A binder for this site has to cover an exposed stretch of β-strands and loops where greasy side chains lie among polar and charged ones, burying the former without stranding the latter. The target is an OB-fold domain-containing protein from Halopseudomonas xinjiangensis, and the binder is a nanobody. Every structure and binding effect here is a model's prediction, and none is an experimental finding.

Target sequence: MPIRPDAEYQEHLKQGQFKLQRSRASGGYLFYPRVLEPATGNTDLEWTDASGLGTIYSVTIIRPKPPAEPYNVALVELDEGPRMMTRIDGIPVDQIRIGTRVKVLITSNEDQHFVVFEPIDNKVQKTP

Starting nanobody: QVQLQESGGGLEQPGGSLRLSCATSGVILFIYEMGWYRQAPGKQRELVATFILGFRKIYADFVEGRFTISRDNAKNTVYLQMNGLRPEDTAVYYCHAALMDPETGRPPSYWGQGTQVTVSS

A model of the two together, with the target as the first chain:
Amino acid sequence: MPIRPDAEYQEHLKQGQFKLQRSRASGGYLFYPRVLEPATGNTDLEWTDASGLGTIYSVTIIRPKPPAEPYNVALVELDEGPRMMTRIDGIPVDQIRIGTRVKVLITSNEDQHFVVFEPIDNKVQKTP
Amino acid sequence: QVQLQESGGGLEQPGGSLRLSCATSGVILFIYEMGWYRQAPGKQRELVATFILGFRKIYADFVEGRFTISRDNAKNTVYLQMNGLRPEDTAVYYCHAALMDPETGRPPSYWGQGTQVTVSS
């Protein structure tokens, strides 16, 4: 069976492991699993344990037509470098702020595992 | 860039079925929304069904359980299974992908060229 980076990422998440690919050629970390590093064409990528820590870099609030509820789409800048598109949980949509420190939470929907990010410090939730 | 390629449109009878496909290629990172919109002549483009963040599905009310969005991650392809077709479903159906630019946070979007679905009376 051919090895597929997206399936490998899913398998790591199922095991409770948050990992990123790292290029041996550039030393850089990558997100969205792939077979090569786009900037170099390098295929020498390895799965590496990631901290799961990051900072909210940007957030967009999407407000569908009622009765659908608003949701957020955020970019989290991981401490390892890559920016990861995700959802911020644990903060009301009107209170999500750029610069907030967040930590990964592995979760699932049906048979798909994915990550969301939540604030590290509970005081942020109680005191603006 | 993201490139979107639709297929599967055509002419059907009321009550019939069609399956639309949208294959993505190019740089597919940071796609937060991918799905289907439609536009009938003289009307505004409207949402039909979409995936949000790759896992949450949203359907327009007019779908009424007749259409199902699905995906094949191995093929980077999103499908729209359209059952119980009605004449009012006649429209050009567009594949849409919305991205979040990692440098600016701005959400550029891309549209396919569209595929015609015609349901005769």
């Amino acid at each position: 069976m051919p090895i597929r980076p997206d399936a490998e990422y899913q398998e790591h998440l199922k095991q409770g492991q948050f990992k990123l690919q790292r290029s041996r050629a550039s030393g850089g970390y990558l997100f969205y699993p792939r077979v090569l590093e786009p900037a170099t064409g390098n295929t020498d990528l390895e799965w590496t344990d990631a901290s799961g820590l990051g900072t909210i870099y940007s957030v967009t609030i999407i407000r569908p037509k009622p009765p659908a509820e608003p949701y957020n789409v955020a970019l989290v800048e991981l401490d390892e470098g890559p920016r990861m598109m995700t959802r911020i949980d644990g903060i009301p949509v009107d209170q999500i702020r750029i610069g907030t420190r967040v930590k990964v939470l592995i979760t699932s929907n049906e048979d798909q595992h994915f990550v969301v990010f939540e604030p590290i410090d509970n005081k942020v939730q109680k005191t603006p | 860039q993201v490139q979107l390629q639709e297929s599967g449109g055509g002419l059907e009878q009321p009550g019939g079925s069609l399956r639309l496909s949208c294959a993505t290629s190019g740089v597919i990172l940071f796609i937060y929304e991918m799905g289907w919109y439609r536009q009938a002549p003289g009307k505004q483009r409207e949402l039909v069904a979409t995936f949000i963040l790759g896992f949450r599905k949203i359907y327009a009310d007019f779908v009424e359980g007749r259409f199902t969005i699905s995906r094949d991650n191995a093929k980077n392809t999103v499908y729209l299974q359209m059952n119980g077709l009605r004449p009012e479903d006649t429209a050009v159906y567009y594949c849409h992908a919305a991205l979040m630019d990692p440098e600016t946070g701005r959400p550029p979007s891309y549209w396919g060229q569209g595929t015609q679905v015609t349901v005769s009376s």

Numbering runs sequentially along each chain, not by an antibody scheme. Edits are always to the binder, and each mutant is built on and compared with the incumbent, the best design so far.

Problem: The starting design cannot be placed reliably on the target, so its contacts are unknown. What does changing isoleucine 31 to tryptophan, in CDR1, do?

Solution: The mutant underperforms in silico. Its placement remains uncertain, so no contact explains the result.

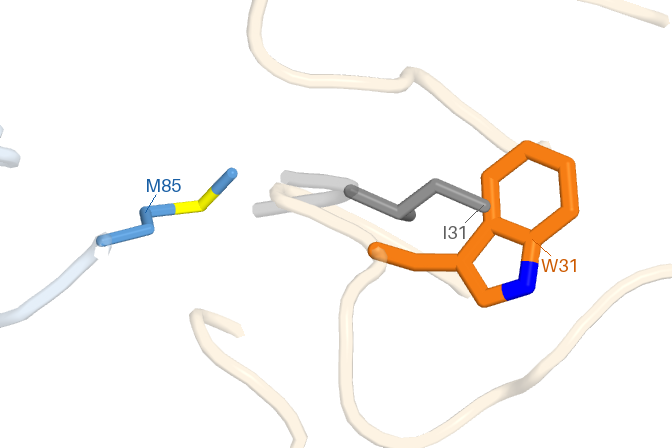
Isoleucine 31 to tryptophan near target Met85, with the old side chain gray, the new one orange and target residues blue. These views use one predicted model apiece and draw its polar contacts as dashes; the text counts only contacts that most of the models share.

Problem: How does proline 102 to tryptophan fare, at a CDR3 position with no known partner?

Solution: The edit is computed to be unfavorable. The large ring brings no definite binding mode, and the starting design stays.

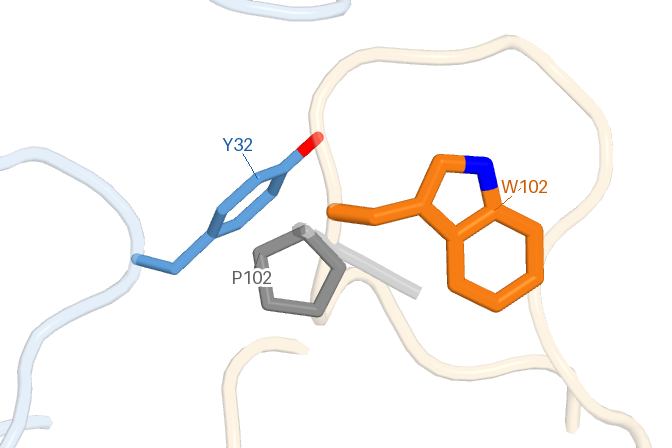
Proline 102 to tryptophan with target Tyr32, the old binder overlaid on the new pose.

Problem: What if CDR2, its contacts still unknown, takes isoleucine 52 to alanine, leucine 53 to alanine and phenylalanine 55 to leucine?

Solution: The trio underperforms in silico and remains unplaced. Removing so much hydrophobic surface may leave less to bind with, but no single edit can be blamed.

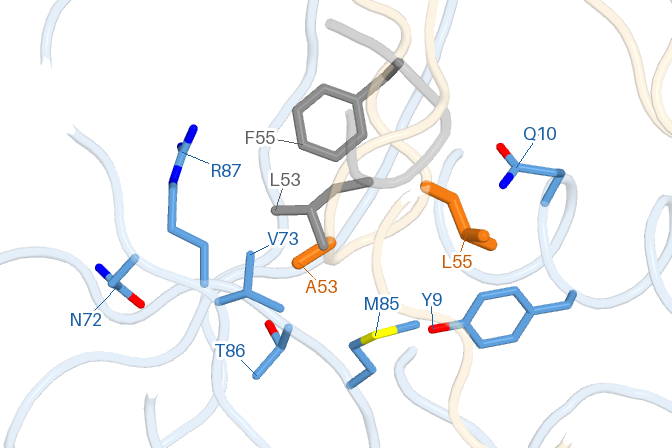
Leucine 53 to alanine and phenylalanine 55 to leucine near target Val73, Met85, Thr86 and Arg87.

Problem: What about changing only phenylalanine 55 to asparagine, again with no known contacts to go on?

Solution: This mutant outperforms the start in silico by a wide margin and becomes the incumbent. The binder now has a defined position, with Asn55 hydrogen bonding to target Asn109, backbone atoms included, and resting against target Gln112. A small amide probably suits this polar edge better than a greasy ring.

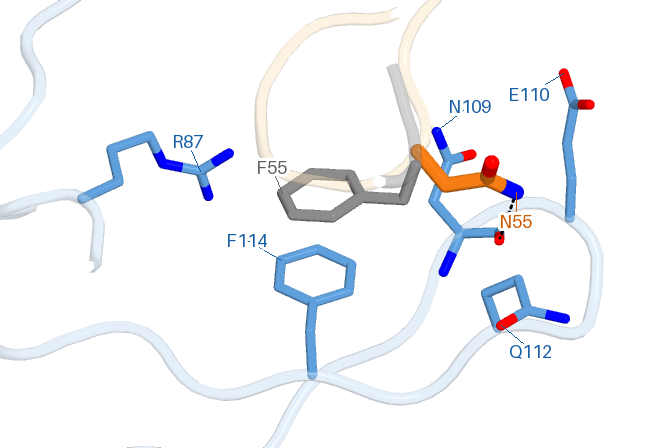
Phenylalanine 55 to asparagine with target Arg87, Asn109, Glu110, Gln112 and Phe114.

Problem: Binder Pro107 in CDR3 makes no consistent target contact. What follows from changing proline 107 to valine?

Solution: The edit is computed to be strongly unfavorable, and the binding mode becomes uncertain. Contacts do not explain this; proline's restricted backbone may help shape the loop.

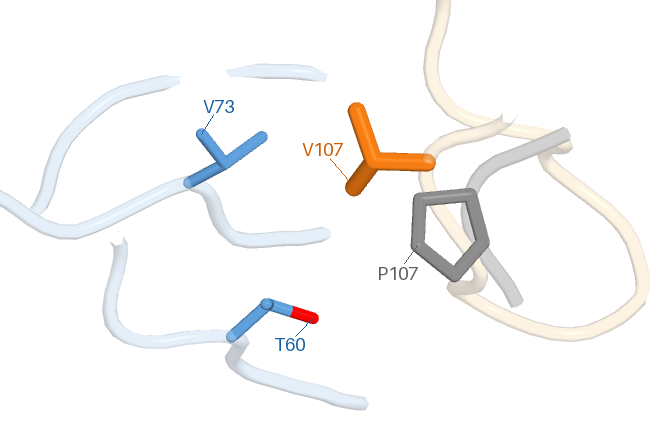
Proline 107 to valine near target Thr60 and Val73.

Problem: Binder Leu29 lies against target Tyr32, and binder Met100 against target Val73, Ala74, Leu75 and Met85. How do leucine 29 to proline and methionine 100 to leucine fare together?

Solution: The pair underperforms in silico. Leu100 keeps the same partners, while Pro29 only grazes target Tyr32. That thinner contact may be the cost, though the edits are not separated.

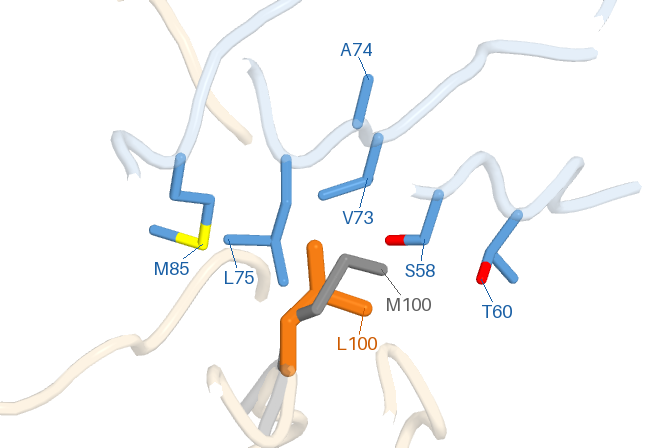
Methionine 100 to leucine with target Val73, Ala74, Leu75 and Met85.

Problem: Binder Leu53 sits on target Val73, Met85 and Thr86, Asn55 bonds to target Asn109, and the backbone of Glu103 bonds to target Tyr57. What comes of leucine 53 to methionine, asparagine 55 to leucine and glutamate 103 to arginine?

Solution: The set is computed to be highly unfavorable, with no dependable placement. Leucine cannot reproduce an amide's hydrogen bonding, though the other edits may also contribute.

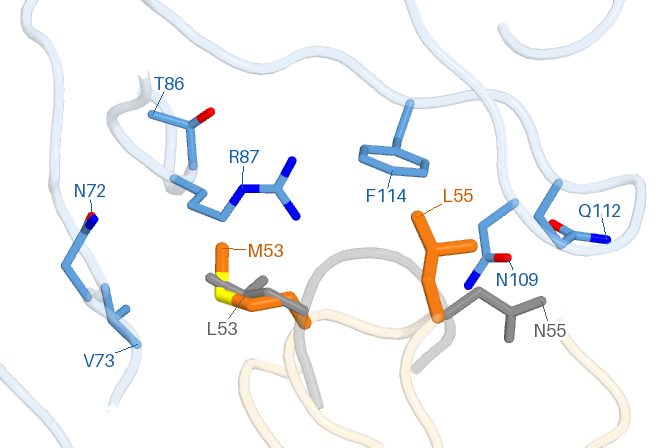
Leucine 53 to methionine and asparagine 55 to leucine, overlaid on the earlier pose near target Val73, Thr86 and Asn109.

Problem: Binder Ile52 contacts target Tyr71, Arg56 brushes target Asn109, and Glu103 bonds to target Tyr57. What is the effect of isoleucine 52 to phenylalanine, arginine 56 to threonine and glutamate 103 to methionine?

Solution: In silico the mutant badly underperforms and can no longer be positioned. Crowding at target Tyr71 is one possibility, and the loss of two charged side chains another.

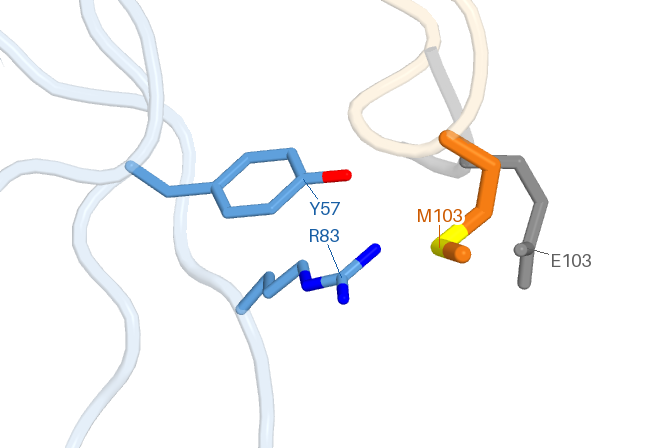
Glutamate 103 to methionine, overlaid on the earlier pose with target Tyr57 and Arg83.

Problem: Binder Ile58 nestles against target Ala68 and Tyr71. What does isoleucine 58 to glutamate do?

Solution: This single edit is computed to be very unfavorable, leaving the complex ill-defined. A carboxylate would probably shed water here without finding a compensating charge.

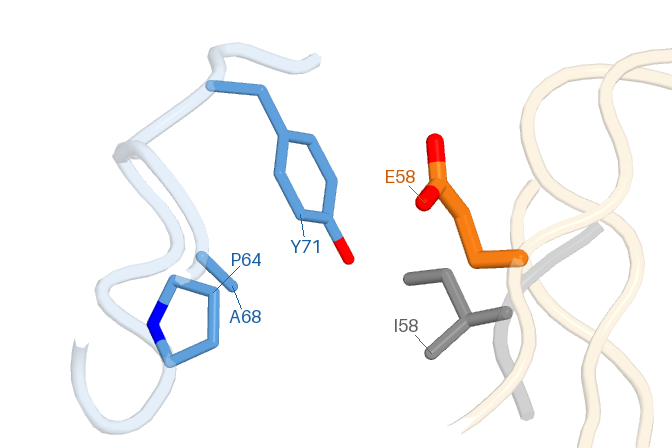
Isoleucine 58 to glutamate with target Pro64, Ala68 and Tyr71.

Problem: Binder Leu53 and Met100 share target Val73 and Met85, while Gly105 skims target Ser58, Thr60 and Leu75. How do leucine 53 to glutamine, methionine 100 to alanine and glycine 105 to histidine fare?

Solution: They underperform severely in silico, and the model cannot settle on an arrangement. Together they plausibly strip hydrophobic cover from the sheet and add bulk where there is little room.

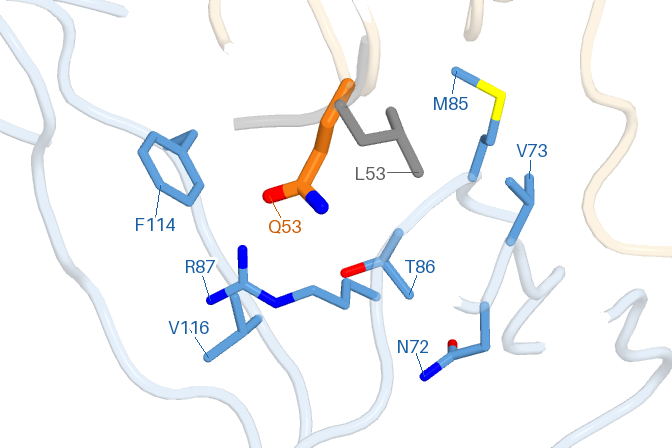
Leucine 53 to glutamine, overlaid on the earlier pose with target Val73, Met85 and Thr86.

Problem: The backbone of binder Gly54 bonds to target Asn109, and Asp101 lightly touches target Leu75. What happens with glycine 54 to phenylalanine and aspartate 101 to threonine?

Solution: The combination is computed to be strongly unfavorable. With no trustworthy placement, contacts cannot show which edit is responsible.

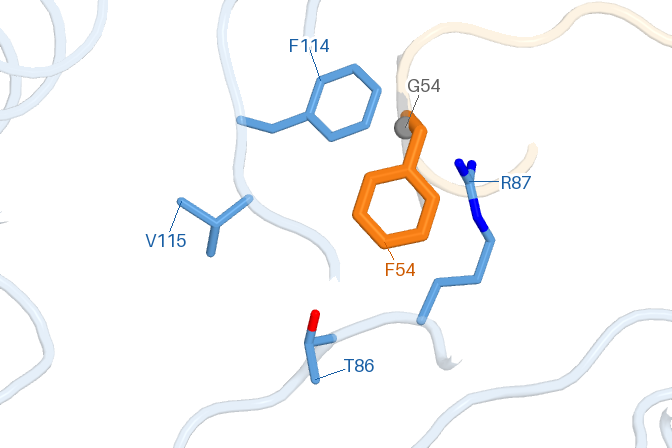
Glycine 54 to phenylalanine near target Thr86, Arg87, Phe114 and Val115.

Problem: Binder Leu53 and Met100 cover target Val73 and Met85, and Asn55 bonds to target Asn109. What about leucine 53 to phenylalanine, asparagine 55 to serine and methionine 100 to serine?

Solution: The mutant underperforms heavily in silico, its position unresolved. Serine may be too short to replace either residue, and a ring may fit poorly at 53; the effects cannot be disentangled.

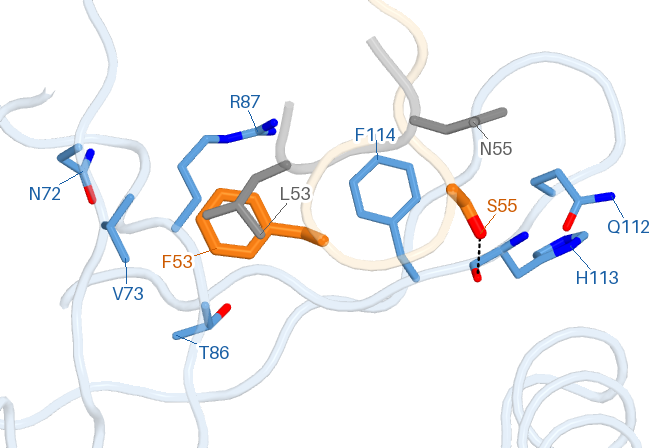
Leucine 53 to phenylalanine and asparagine 55 to serine near target Val73, Thr86, Arg87 and Gln112.

Problem: Binder Leu29 touches target Tyr32, and Gly54 bonds through its backbone to target Asn109. What results from leucine 29 to aspartate with glycine 54 to phenylalanine?

Solution: The pair is computed to be favorable, and both edits enter the incumbent. Asp29 stays against target Tyr32, adds a backbone hydrogen bond to it and forms a salt bridge with target Arg34. Phe54 keeps the Asn109 bond and lies against target Arg87, Phe114 and Val116.

Elsewhere, binder Phe30 reaches target Leu75, and Met100 and Gly105 engage target Ser58, while Asn55 gives up its contacts. Charge pairing and added burial may both help. Since Phe54 also appears in the mutant with Thr101, its value may depend on the accompanying edit.

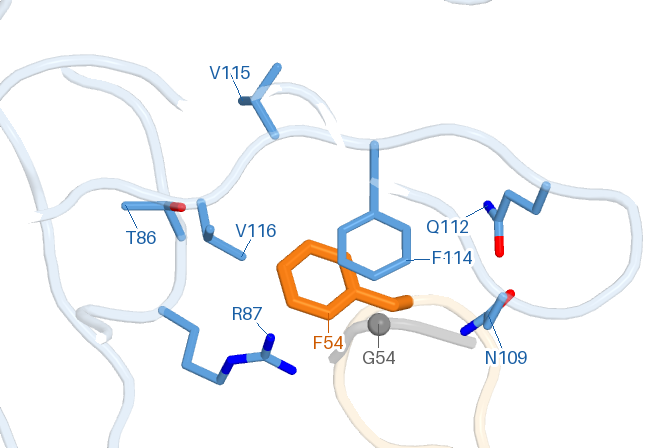
Glycine 54 to phenylalanine with target Arg87, Asn109, Phe114 and Val116.

Problem: With that ring against target Arg87, Phe114 and Val116, what does phenylalanine 54 to valine do?

Solution: Valine underperforms by a large margin in silico. It touches only target Phe114, and the Asn109 bond disappears. Binder Asn55 gains a hydrogen bond to target Gln112, but Leu53 loses target Met85 and Gly105 loses target Ser58. The short, branched side chain probably cannot span this patch.

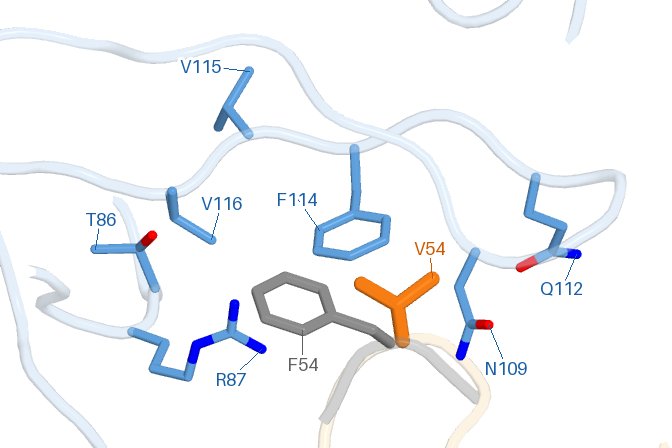
Phenylalanine 54 to valine with target Arg87, Asn109, Phe114 and Val116.

Problem: The binder's own Tyr32 rests on target Ile62, Val73 and Met85. How does tyrosine 32 to leucine fare?

Solution: It is computed to be markedly unfavorable, and the binder's placement becomes doubtful. Greasiness alone seems insufficient; a broad, flat ring probably bridges these residues better.

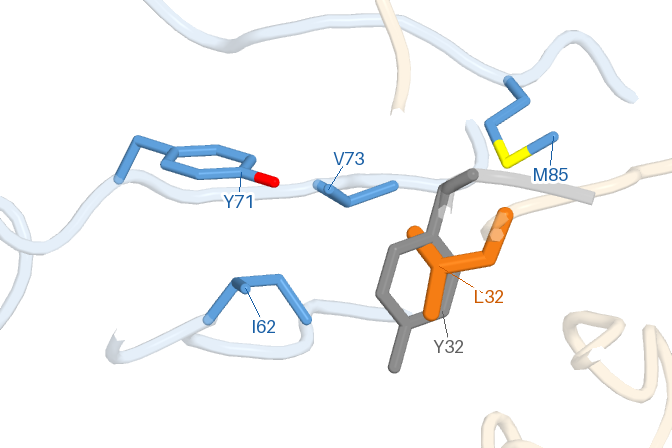
Tyrosine 32 to leucine with target Ile62, Tyr71, Val73 and Met85.

Problem: Binder Pro102 makes a backbone hydrogen bond to target Arg83. What does proline 102 to tyrosine change?

Solution: The mutant is about level in silico, so the incumbent stays. Tyr102 keeps that bond, lies against target Leu75, Arg83 and Met85, and bonds to the Met85 backbone, while binder Glu33 gains a hydrogen bond to target Tyr71. However, binder Phe30 loses target Leu75, and Met100 loses target Ser58 and Ala74. Gains and losses may cancel.

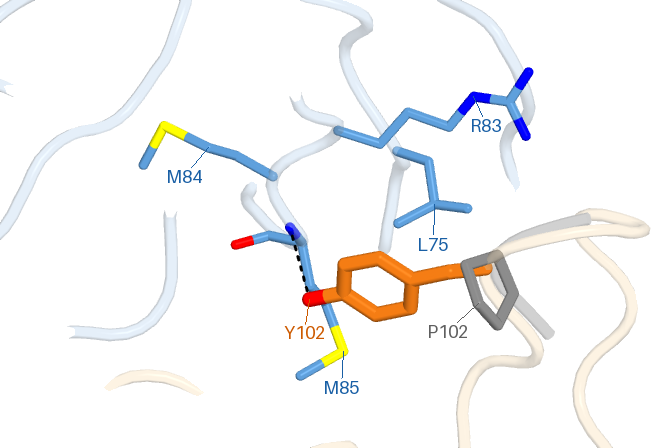
Proline 102 to tyrosine with target Leu75, Arg83, Met84 and Met85.

Problem: Binder Tyr32 covers target Ile62, Val73 and Met85, Pro102 bonds to target Arg83, and Pro108 has no lasting partner. What comes of tyrosine 32 to phenylalanine, proline 102 to tyrosine and proline 108 to tyrosine?

Solution: The mutant outperforms the incumbent in silico and replaces it. Phe32 keeps the same partners, Tyr102 leans on target Arg83 and adds a bond to its backbone, and Tyr108 finds no steady contact. Binder Glu33 again bonds to target Tyr71, and Met100 again loses target Ser58 and Ala74. Dropping a hydroxyl may suit the greasy patch under residue 32, but no edit can be credited alone.

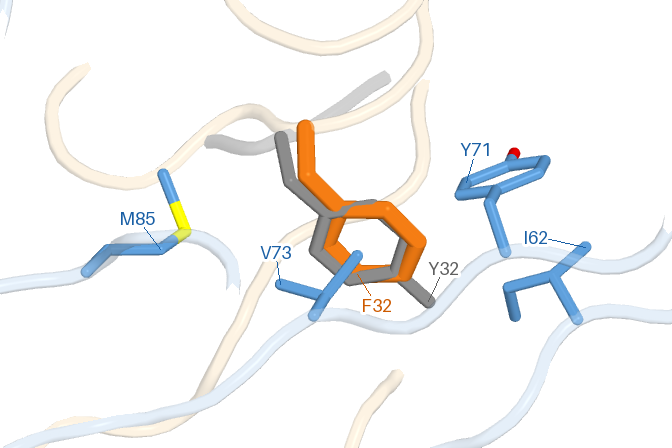
Tyrosine 32 to phenylalanine with target Ile62, Tyr71, Val73 and Met85.

That mutant is the best design overall, computed to be far more favorable than the start and placed with confidence. It carries Asp29, Phe32, Phe54, Asn55, Tyr102 and Tyr108.

Final nanobody: QVQLQESGGGLEQPGGSLRLSCATSGVIDFIFEMGWYRQAPGKQRELVATFILFNRKIYADFVEGRFTISRDNAKNTVYLQMNGLRPEDTAVYYCHAALMDYETGRPYSYWGQGTQVTVSS

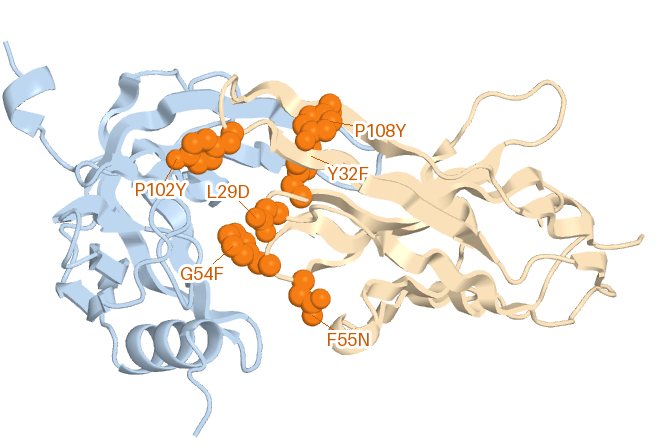
The final complex, target pale blue and binder pale orange, with side chains that differ from the start as orange spheres.

The predictions favor hydrophobic cover over target Ile62, Val73, Leu75 and Met85, supplied by binder Phe30, an aromatic ring at 32, Leu53 and Met100. They favor phenylalanine at binder 54 against target Arg87, Phe114 and Val116, and nonpolar side chains at binder 52 and 58 against target Tyr71. Around this core, binder Glu33 hydrogen bonds to target Tyr71, and backbone bonds link binder 54, 102, 103 and 105 to target Asn109, Arg83, Tyr57 and Ser58, respectively.

The predictions also favor keeping Pro107, which ends up against target Thr60, and asparagine over phenylalanine at binder 55, although its direct contacts do not last. They argue against glutamate at binder 58, leucine at 32 and valine at 54, and, less certainly because those edits come in groups, against small or polar replacements at 53 and 100.